The target was a bacterial GP-PDE domain-containing protein.

Target sequence: MNLKKLLFASALSIAAYGTVQAQNTQVIAHRGFWKTDGSAQNSVAALVKADSINCYGSEFDVWLTADNKLIVDHDGVFKGVRMETSTKKECTSIILDNGENLPTLKQYLDKAKQLKTRLILELKAHKTPEQETRAVEQIVKMIKKMGLTDRTEYITFSRHACKEFIRLAPKGTPVYYLEGDLSPKELKEWGCAGPDYHFNVFKKHPEWIKECHDLGMKVNAWTVNDAKDMEWLIGEGVDFITTNEPVLLQEILKKK

Starting minibinder sequence: MALPADLEARLREFFEEFGLEVPDELTPDQARAMLAELLAEYGSSDMPEGEIFRNLSVRLERE

This is the structural model for those sequences.
Amino acid sequence: MNLKKLLFASALSIAAYGTVQAQNTQVIAHRGFWKTDGSAQNSVAALVKADSINCYGSEFDVWLTADNKLIVDHDGVFKGVRMETSTKKECTSIILDNGENLPTLKQYLDKAKQLKTRLILELKAHKTPEQETRAVEQIVKMIKKMGLTDRTEYITFSRHACKEFIRLAPKGTPVYYLEGDLSPKELKEWGCAGPDYHFNVFKKHPEWIKECHDLGMKVNAWTVNDAKDMEWLIGEGVDFITTNEPVLLQEILKKK
Amino acid sequence: MALPADLEARLREFFEEFGLEVPDELTPDQARAMLAELLAEYGSSDMPEGEIFRNLSVRLERE
Repeated sequence: MNLKKLLFASALSIAAYGTVQAQNTQVIAHRGFWKTDGSAQNSVAALVKADSINCYGSEFDVWLTADNKLIVDHDGVFKGVRMETSTKKECTSIILDNGENLPTLKQYLDKAKQLKTRLILELKAHKTPEQETRAVEQIVKMIKKMGLTDRTEYITFSRHACKEFIRLAPKGTPVYYLEGDLSPKELKEWGCAGPDYHFNVFKKHPEWIKECHDLGMKVNAWTVNDAKDMEWLIGEGVDFITTNEPVLLQEILKKK
Repeated sequence: MALPADLEARLREFFEEFGLEVPDELTPDQARAMLAELLAEYGSSDMPEGEIFRNLSVRLERE
């Protein structure tokens, strides 16, 4: 059954379009381009540096604070401050490794308006669905007010936040799901733009990349830092790779 | 004391992959303890498995 369907689909694809396969995998800088002088994970400098090397997009992580403000940070606890249970003032008093204060989302986006790279915004999973809905509402409103809708894509591990972005973001805004436990058909039924899965999920389900494309979805893989895994994913036709090594990935893509 | 079936299946997959013995009937309390063990070992932000375990922990607390 599966082999017969695979052979049939492959034959139809070849007959319809010949042997041309799109090789346009794009680079997303994970937490910005932070492995360079003057930069740090999720810093404003990391965004600027990702733009300066012409990444397709720069990824960053967003939390809603206890006083309902939006800030940029990955871990949710950093230098002894827990983002969900602290105020904006407490969170933004943290000094990043490059000397910047931990940014608010507004500060991060104010810089982004001066740049061209796309904004790959991850909303972190929060303790309650109500916090996530509140965050999605504020994020979508801020992005729209700042004129960044057409440059922003949303990603999340949370099923609830994912559905809220699909519901609340302007029509056509790409929303990707991160956890890895939904099939291509399920993602399509939700209205996702596609999966943004750990690359081992695609090793376990190599047929999913083609299935996503057949359903009109795009495929993202994270966090891919090794050249061998980058080359494999490029060969499988993934649309985006999220990486801590954007320069390495660009060099590999130049040789293709 | 039953976890939703899809959450149980996902947890069982990762627990077994990381060499943990999983009871035939996985309770929420057992799942919490096993996730805490994995997070203690792999919960670094530099480990991709840590991202998955953190999000599974959030799902488990909601269930």

All structures, and the effect of every mutation on binding, were inferred from computational predictions rather than measured.

## Mutant 1: R10H and E63V

The first mutant combined R10H with E63V, and its predicted affinity for the target improved over the starting design. In helix 1 of the binder, R10 had formed a salt bridge with target E179, hydrogen-bonded to its backbone and rested against target D181. H10 gave up the salt bridge but hydrogen-bonded to E179 and lay against both acidic residues. Binder L56 also came to touch E179, while binder E51 stopped packing against target H74. Position 63 made no lasting contact before or after, so the histidine was the likelier cause, although neither mutation was tested alone. This mutant became the template, the design on which further mutations were made.

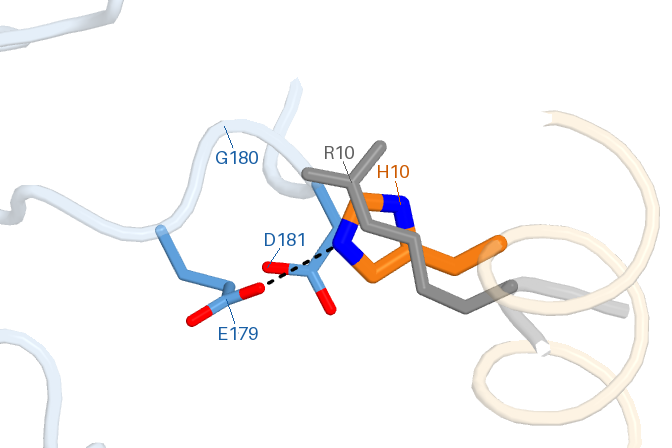
R10H, with the old side chain in gray, the new one in orange and target residues E179, G180 and D181 in blue. Only one of the repeated predictions is pictured each time, with dashes for its possible hydrogen bonds; some don't hold up in repeat predictions, and the text doesn't count them.

## Mutant 2: E17K and R59M

Following E17K and R59M, predicted binding was greatly reduced, and the template was kept. Binder E17 had formed a salt bridge with target K204, and binder R59 another with target D181, despite lying against the like-charged target R159. The mutant could not be placed reliably on the target. Lysine may have repelled K204, and methionine had no charge to offer D181, but the two effects could not be separated.

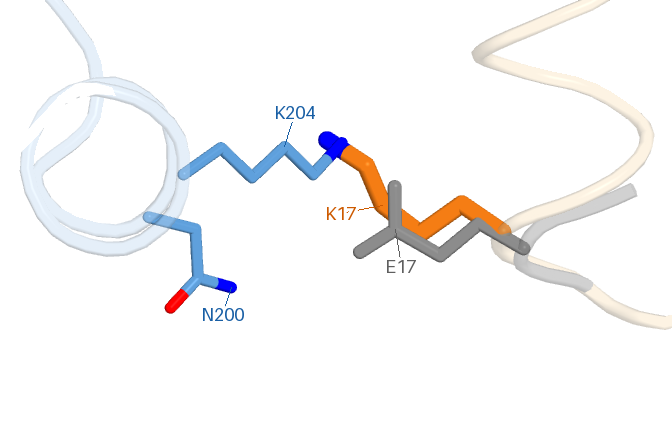
E17K superimposed on the template's pose, with target N200 and K204.

## Mutant 3: E49N

The next mutation was E49N. Relative to the template, modelled affinity was sharply lowered, and the change was discarded. Binder E49, in helix 3, had only grazed target H198, yet with asparagine no dependable binding arrangement emerged. So marginal a contact did not explain the loss, although the negative charge may have mattered.

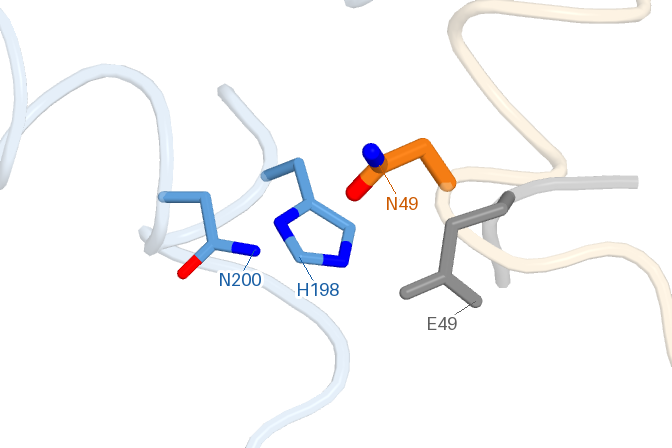
E49N overlaid on the template's pose, beside target H198 and N200.

## Mutant 4: D46L

Introduced into the template, D46L produced a loss in predicted binding and was not retained. The aspartate, in a binder loop, had brushed target R31 and Q41, whereas leucine found no steady partner. Binder S45 lost its backbone hydrogen bond to R31, and binder I52 and L56 parted from target H198 and E179, respectively. New contacts from binder R54 to target W63 and A125, and from binder N55 to the backbone of target F157, evidently did not compensate. An acidic residue near R31 may have helped to position the loop.

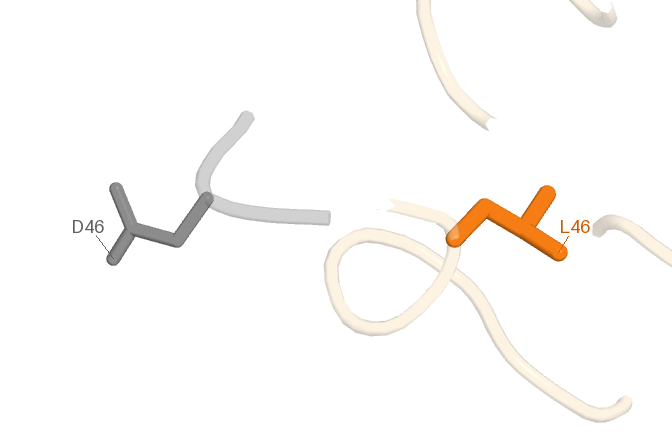
D46L, with the template binder laid onto the mutant's pose.

## Mutant 5: R62Y

With R62Y, predicted affinity worsened markedly, so the template stood. Binder R62 had hydrogen-bonded to the backbone of target H126, leaned on target P129 and formed a salt bridge with target E132. The mutant's position on the target was uncertain. A rigid, neutral tyrosine probably could not reproduce the reach and charge of arginine.

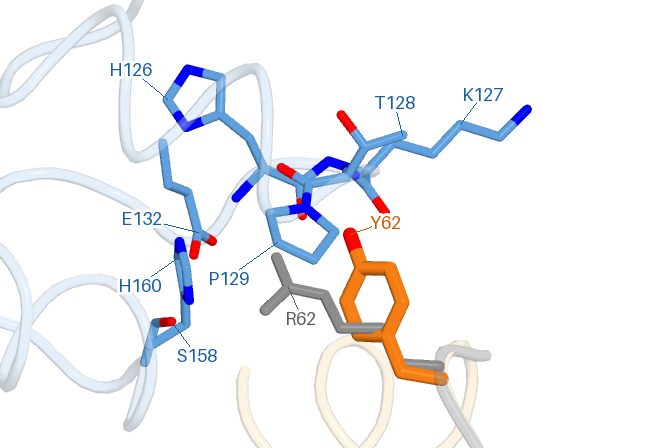
R62Y superimposed on the template's pose, among target residues including H126, P129 and E132.

## Mutant 6: F14V

After F14V, computed binding was enhanced, and this mutant became the template. Neither side chain at this helix 1 position engaged the target consistently. Elsewhere, binder E17 gained a hydrogen bond to target N200, binder P48 met target T223, and binder E51 again packed against target H74. The benefit therefore appeared indirect, perhaps because the smaller residue let the binder's helices settle differently.

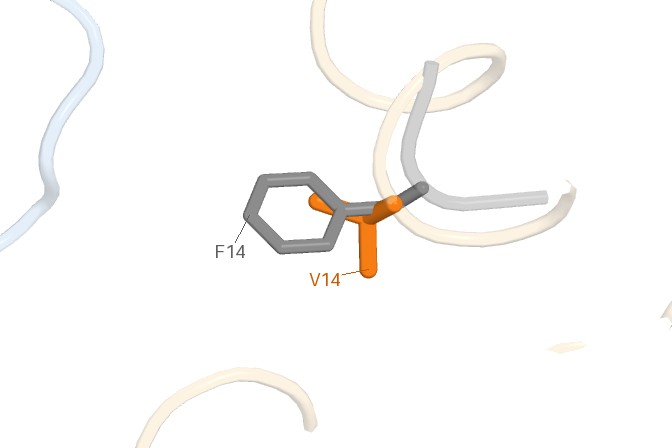
Close-up of F14V in the binder.

## Mutant 7: M47K and E51D

M47K and E51D were examined together. Expected affinity was raised above that of the template, and both were carried forward. Binder position 47 had no stable target contact in either form. In helix 3, D51 preserved the glutamate's interactions with three target residues: the hydrogen bond to H74, the salt bridge with K124 and the packing against F157. It no longer packed against target H74 or W222, and it remained near the like-charged target E122.

Binder E49 now lay against target H198 and hydrogen-bonded to it, and binder N55 gained a hydrogen bond to target E179. The shorter acid may have seated helix 3 more favorably, but a contribution from K47 could not be excluded.

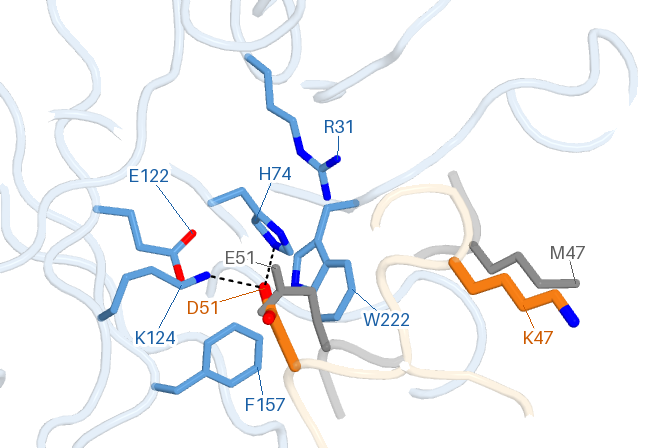
E51D and M47K, with target R31, H74, E122, K124, F157 and W222.

## Mutant 8: M34I and F53L

Placed in the new template, M34I and F53L weakened predicted binding and were dropped. Neither binder position, in helices 2 and 3 respectively, held a target contact before or after. Binder E49 nevertheless lost its hydrogen bond and packing with target H198, while binder N55 gained packing against target E179. Altered packing within the binder may have been transmitted to the interface.

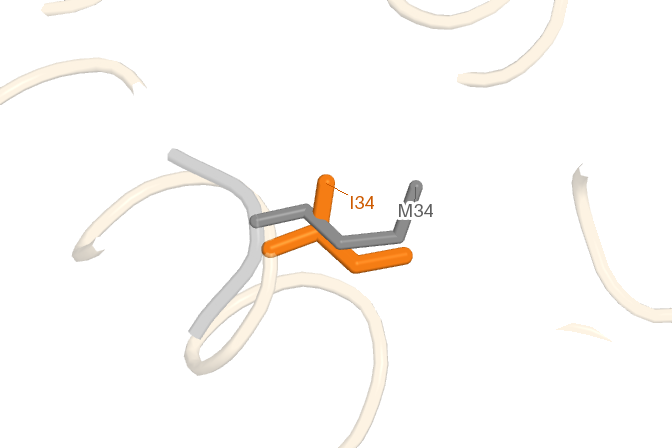
Close-up of M34I in the binder.

## Mutant 9: R54L and V58F

For R54L with V58F, modelled affinity worsened severely, and the template was unchanged. Binder V58 had rested on target A125, and binder R54 had lacked a steady partner. The mutant adopted a different pose, with F58 against target H198, N200 and V201, and L54 just reaching target K204. The aromatic ring may have been too bulky to sit beside A125, although the loss of the arginine could also have contributed.

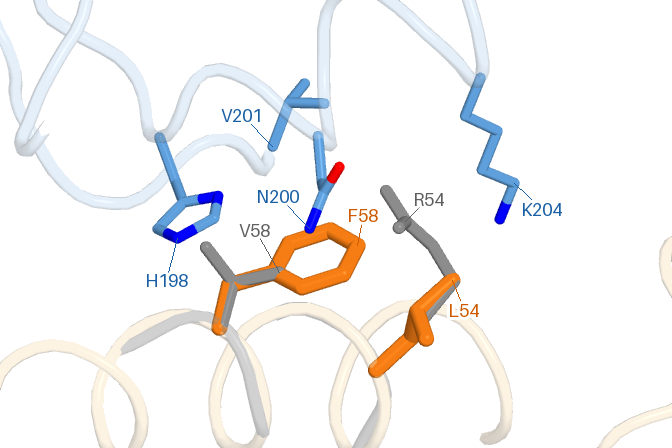
V58F and R54L with target H198, N200, V201 and K204, the template binder being laid onto the mutant's pose.

## Mutant 10: F53L

Following F53L alone, predicted binding was reduced, and phenylalanine was retained. Neither residue made a persistent target contact, but the packing around target E179 shifted, as binder I52 and N55 gained contact and binder L56 lost it. F53L was thus unfavorable even without M34I, which suggested that the ring supported helix 3 indirectly.

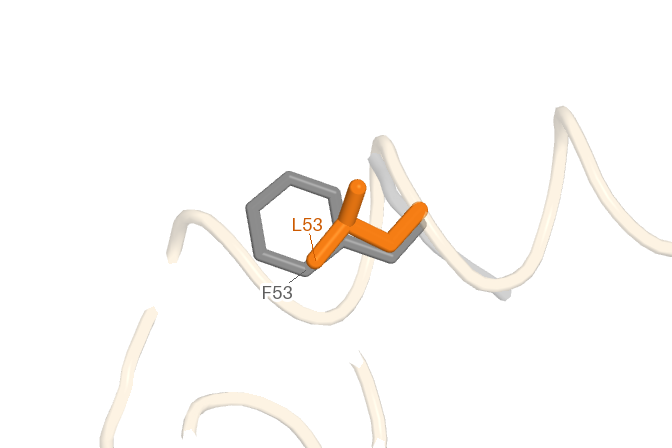
Close-up of F53L in the binder.

## Mutant 11: Q30K and L60V

The next pair was Q30K and L60V. Computed affinity was neither appreciably raised nor lowered, and the template was kept. Consistent with this, neither binder position 30 in helix 2 nor position 60 in helix 3 steadily engaged the target with either side chain.

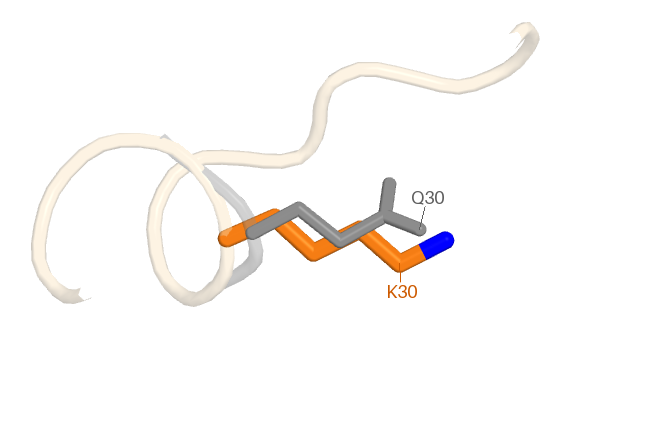
Close-up of Q30K in the binder.

## Mutant 12: L20A and L60V

Introduced together, L20A and L60V produced essentially no net change in predicted binding and were not adopted. Both binder leucines, the first in a loop, lacked lasting target contacts, as did their replacements. Smaller side chains seemed to be tolerated at these sites.

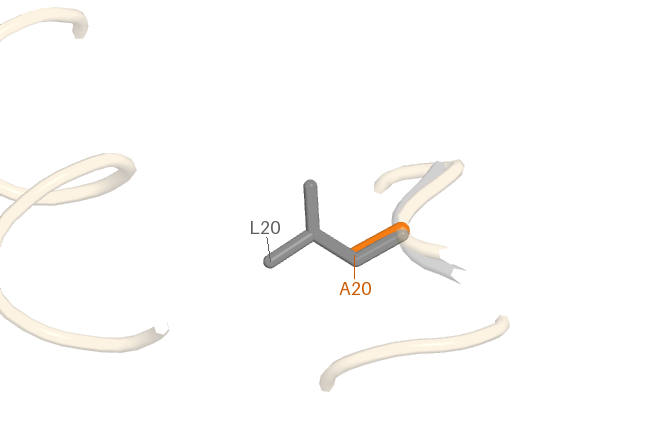
Close-up of L20A in the binder.

## Mutant 13: F53L and S57T

When F53L was paired with S57T, expected affinity worsened, and the template again stood. Neither binder position contacted the target steadily, before or after mutation. As with F53L alone, binder N55 gained packing against target E179 and binder L56 lost it. The threonine evidently failed to rescue the leucine substitution.

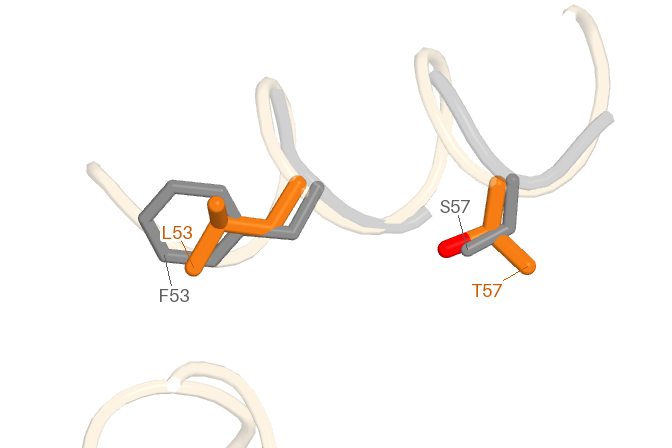
Close-up of F53L and S57T in the binder.

## Mutant 14: L60V and E61D

After L60V and E61D, modelled binding was practically unaltered, and neither was carried forward. Old and new residues alike made no sustained target contact from these helix 3 positions. L60V had now appeared in three neutral pairs, suggesting that it mattered little.

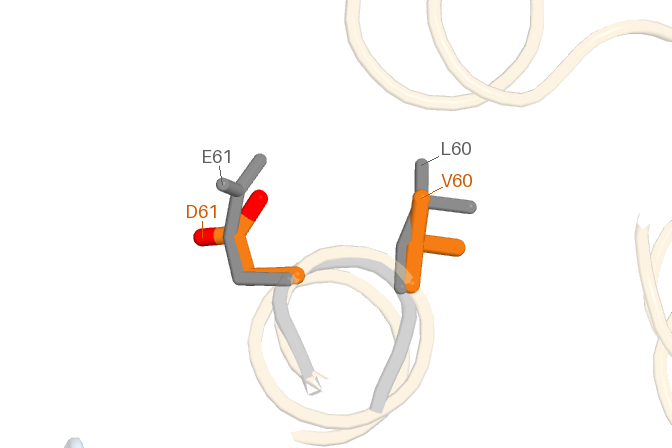
Close-up of E61D and L60V in the binder.

## Mutant 15: E49W and I52M

This mutant carried E49W and I52M. Its predicted affinity fell far below that of the template, which was retained. Binder W49 still lay against target H198 but lacked the glutamate's hydrogen bond. Binder I52 had packed against target W222, whereas methionine only skimmed target F157 and E179. Added packing between binder D51 and target H74 did not make up the difference. Either the lost hydrogen bond or the lost hydrophobic contact could have been responsible, or both.

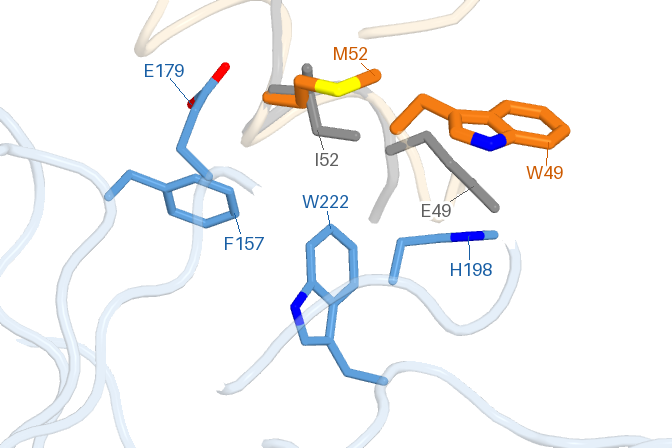
I52M and E49W, with target F157, E179, H198 and W222.

## The final design and the target's preferences

The best design was mutant 7, which carried R10H, F14V, M47K, E51D and E63V. It was predicted to bind far better than the starting design, and its interface was modelled with confidence.

Final sequence: MALPADLEAHLREVFEEFGLEVPDELTPDQARAMLAELLAEYGSSDKPEGDIFRNLSVRLERV

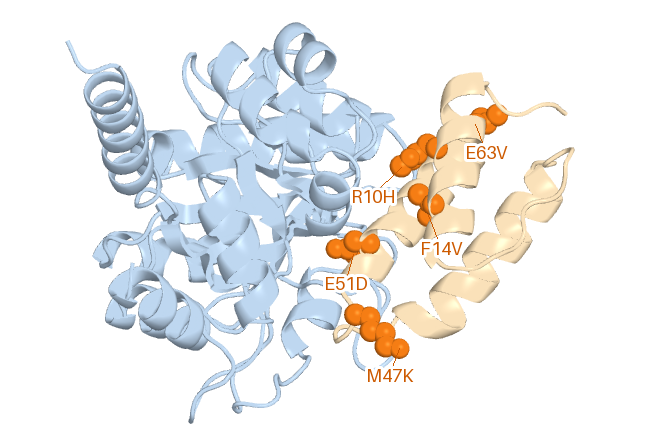
The final complex, with the target in pale blue, the binder in pale orange and the side chains that differ from the start as orange spheres.

The predictions favored a largely polar interface carried by binder helix 3. Its acidic residues were E49, hydrogen-bonded to target H198, and D51, engaging target H74 and K124. Its arginines, R59 and R62, paired with target D181 and E132. Binder N55 linked target F157 and E179 through hydrogen bonds, while aliphatic side chains supplied packing: binder P48 and I52 on target W222, L56 on target E179, and V58 on target A125.

In helix 1, the favored design placed H10 against target E179 and D181, and the acids D6 and E13 opposite target R159 and K204. The backbone of binder S45 held target R31. Among binder positions with little or no direct contact, the predictions preferred valine at 14, aspartate at 46 and phenylalanine at 53, and were indifferent to the changes tried at 20, 30, 60 and 61. They disfavored mutants that neutralized E49 or R62 and, with the caveat that these were tested only in pairs, those that reversed the charge at 17, removed it at 59, put methionine at 52 or enlarged residue 58.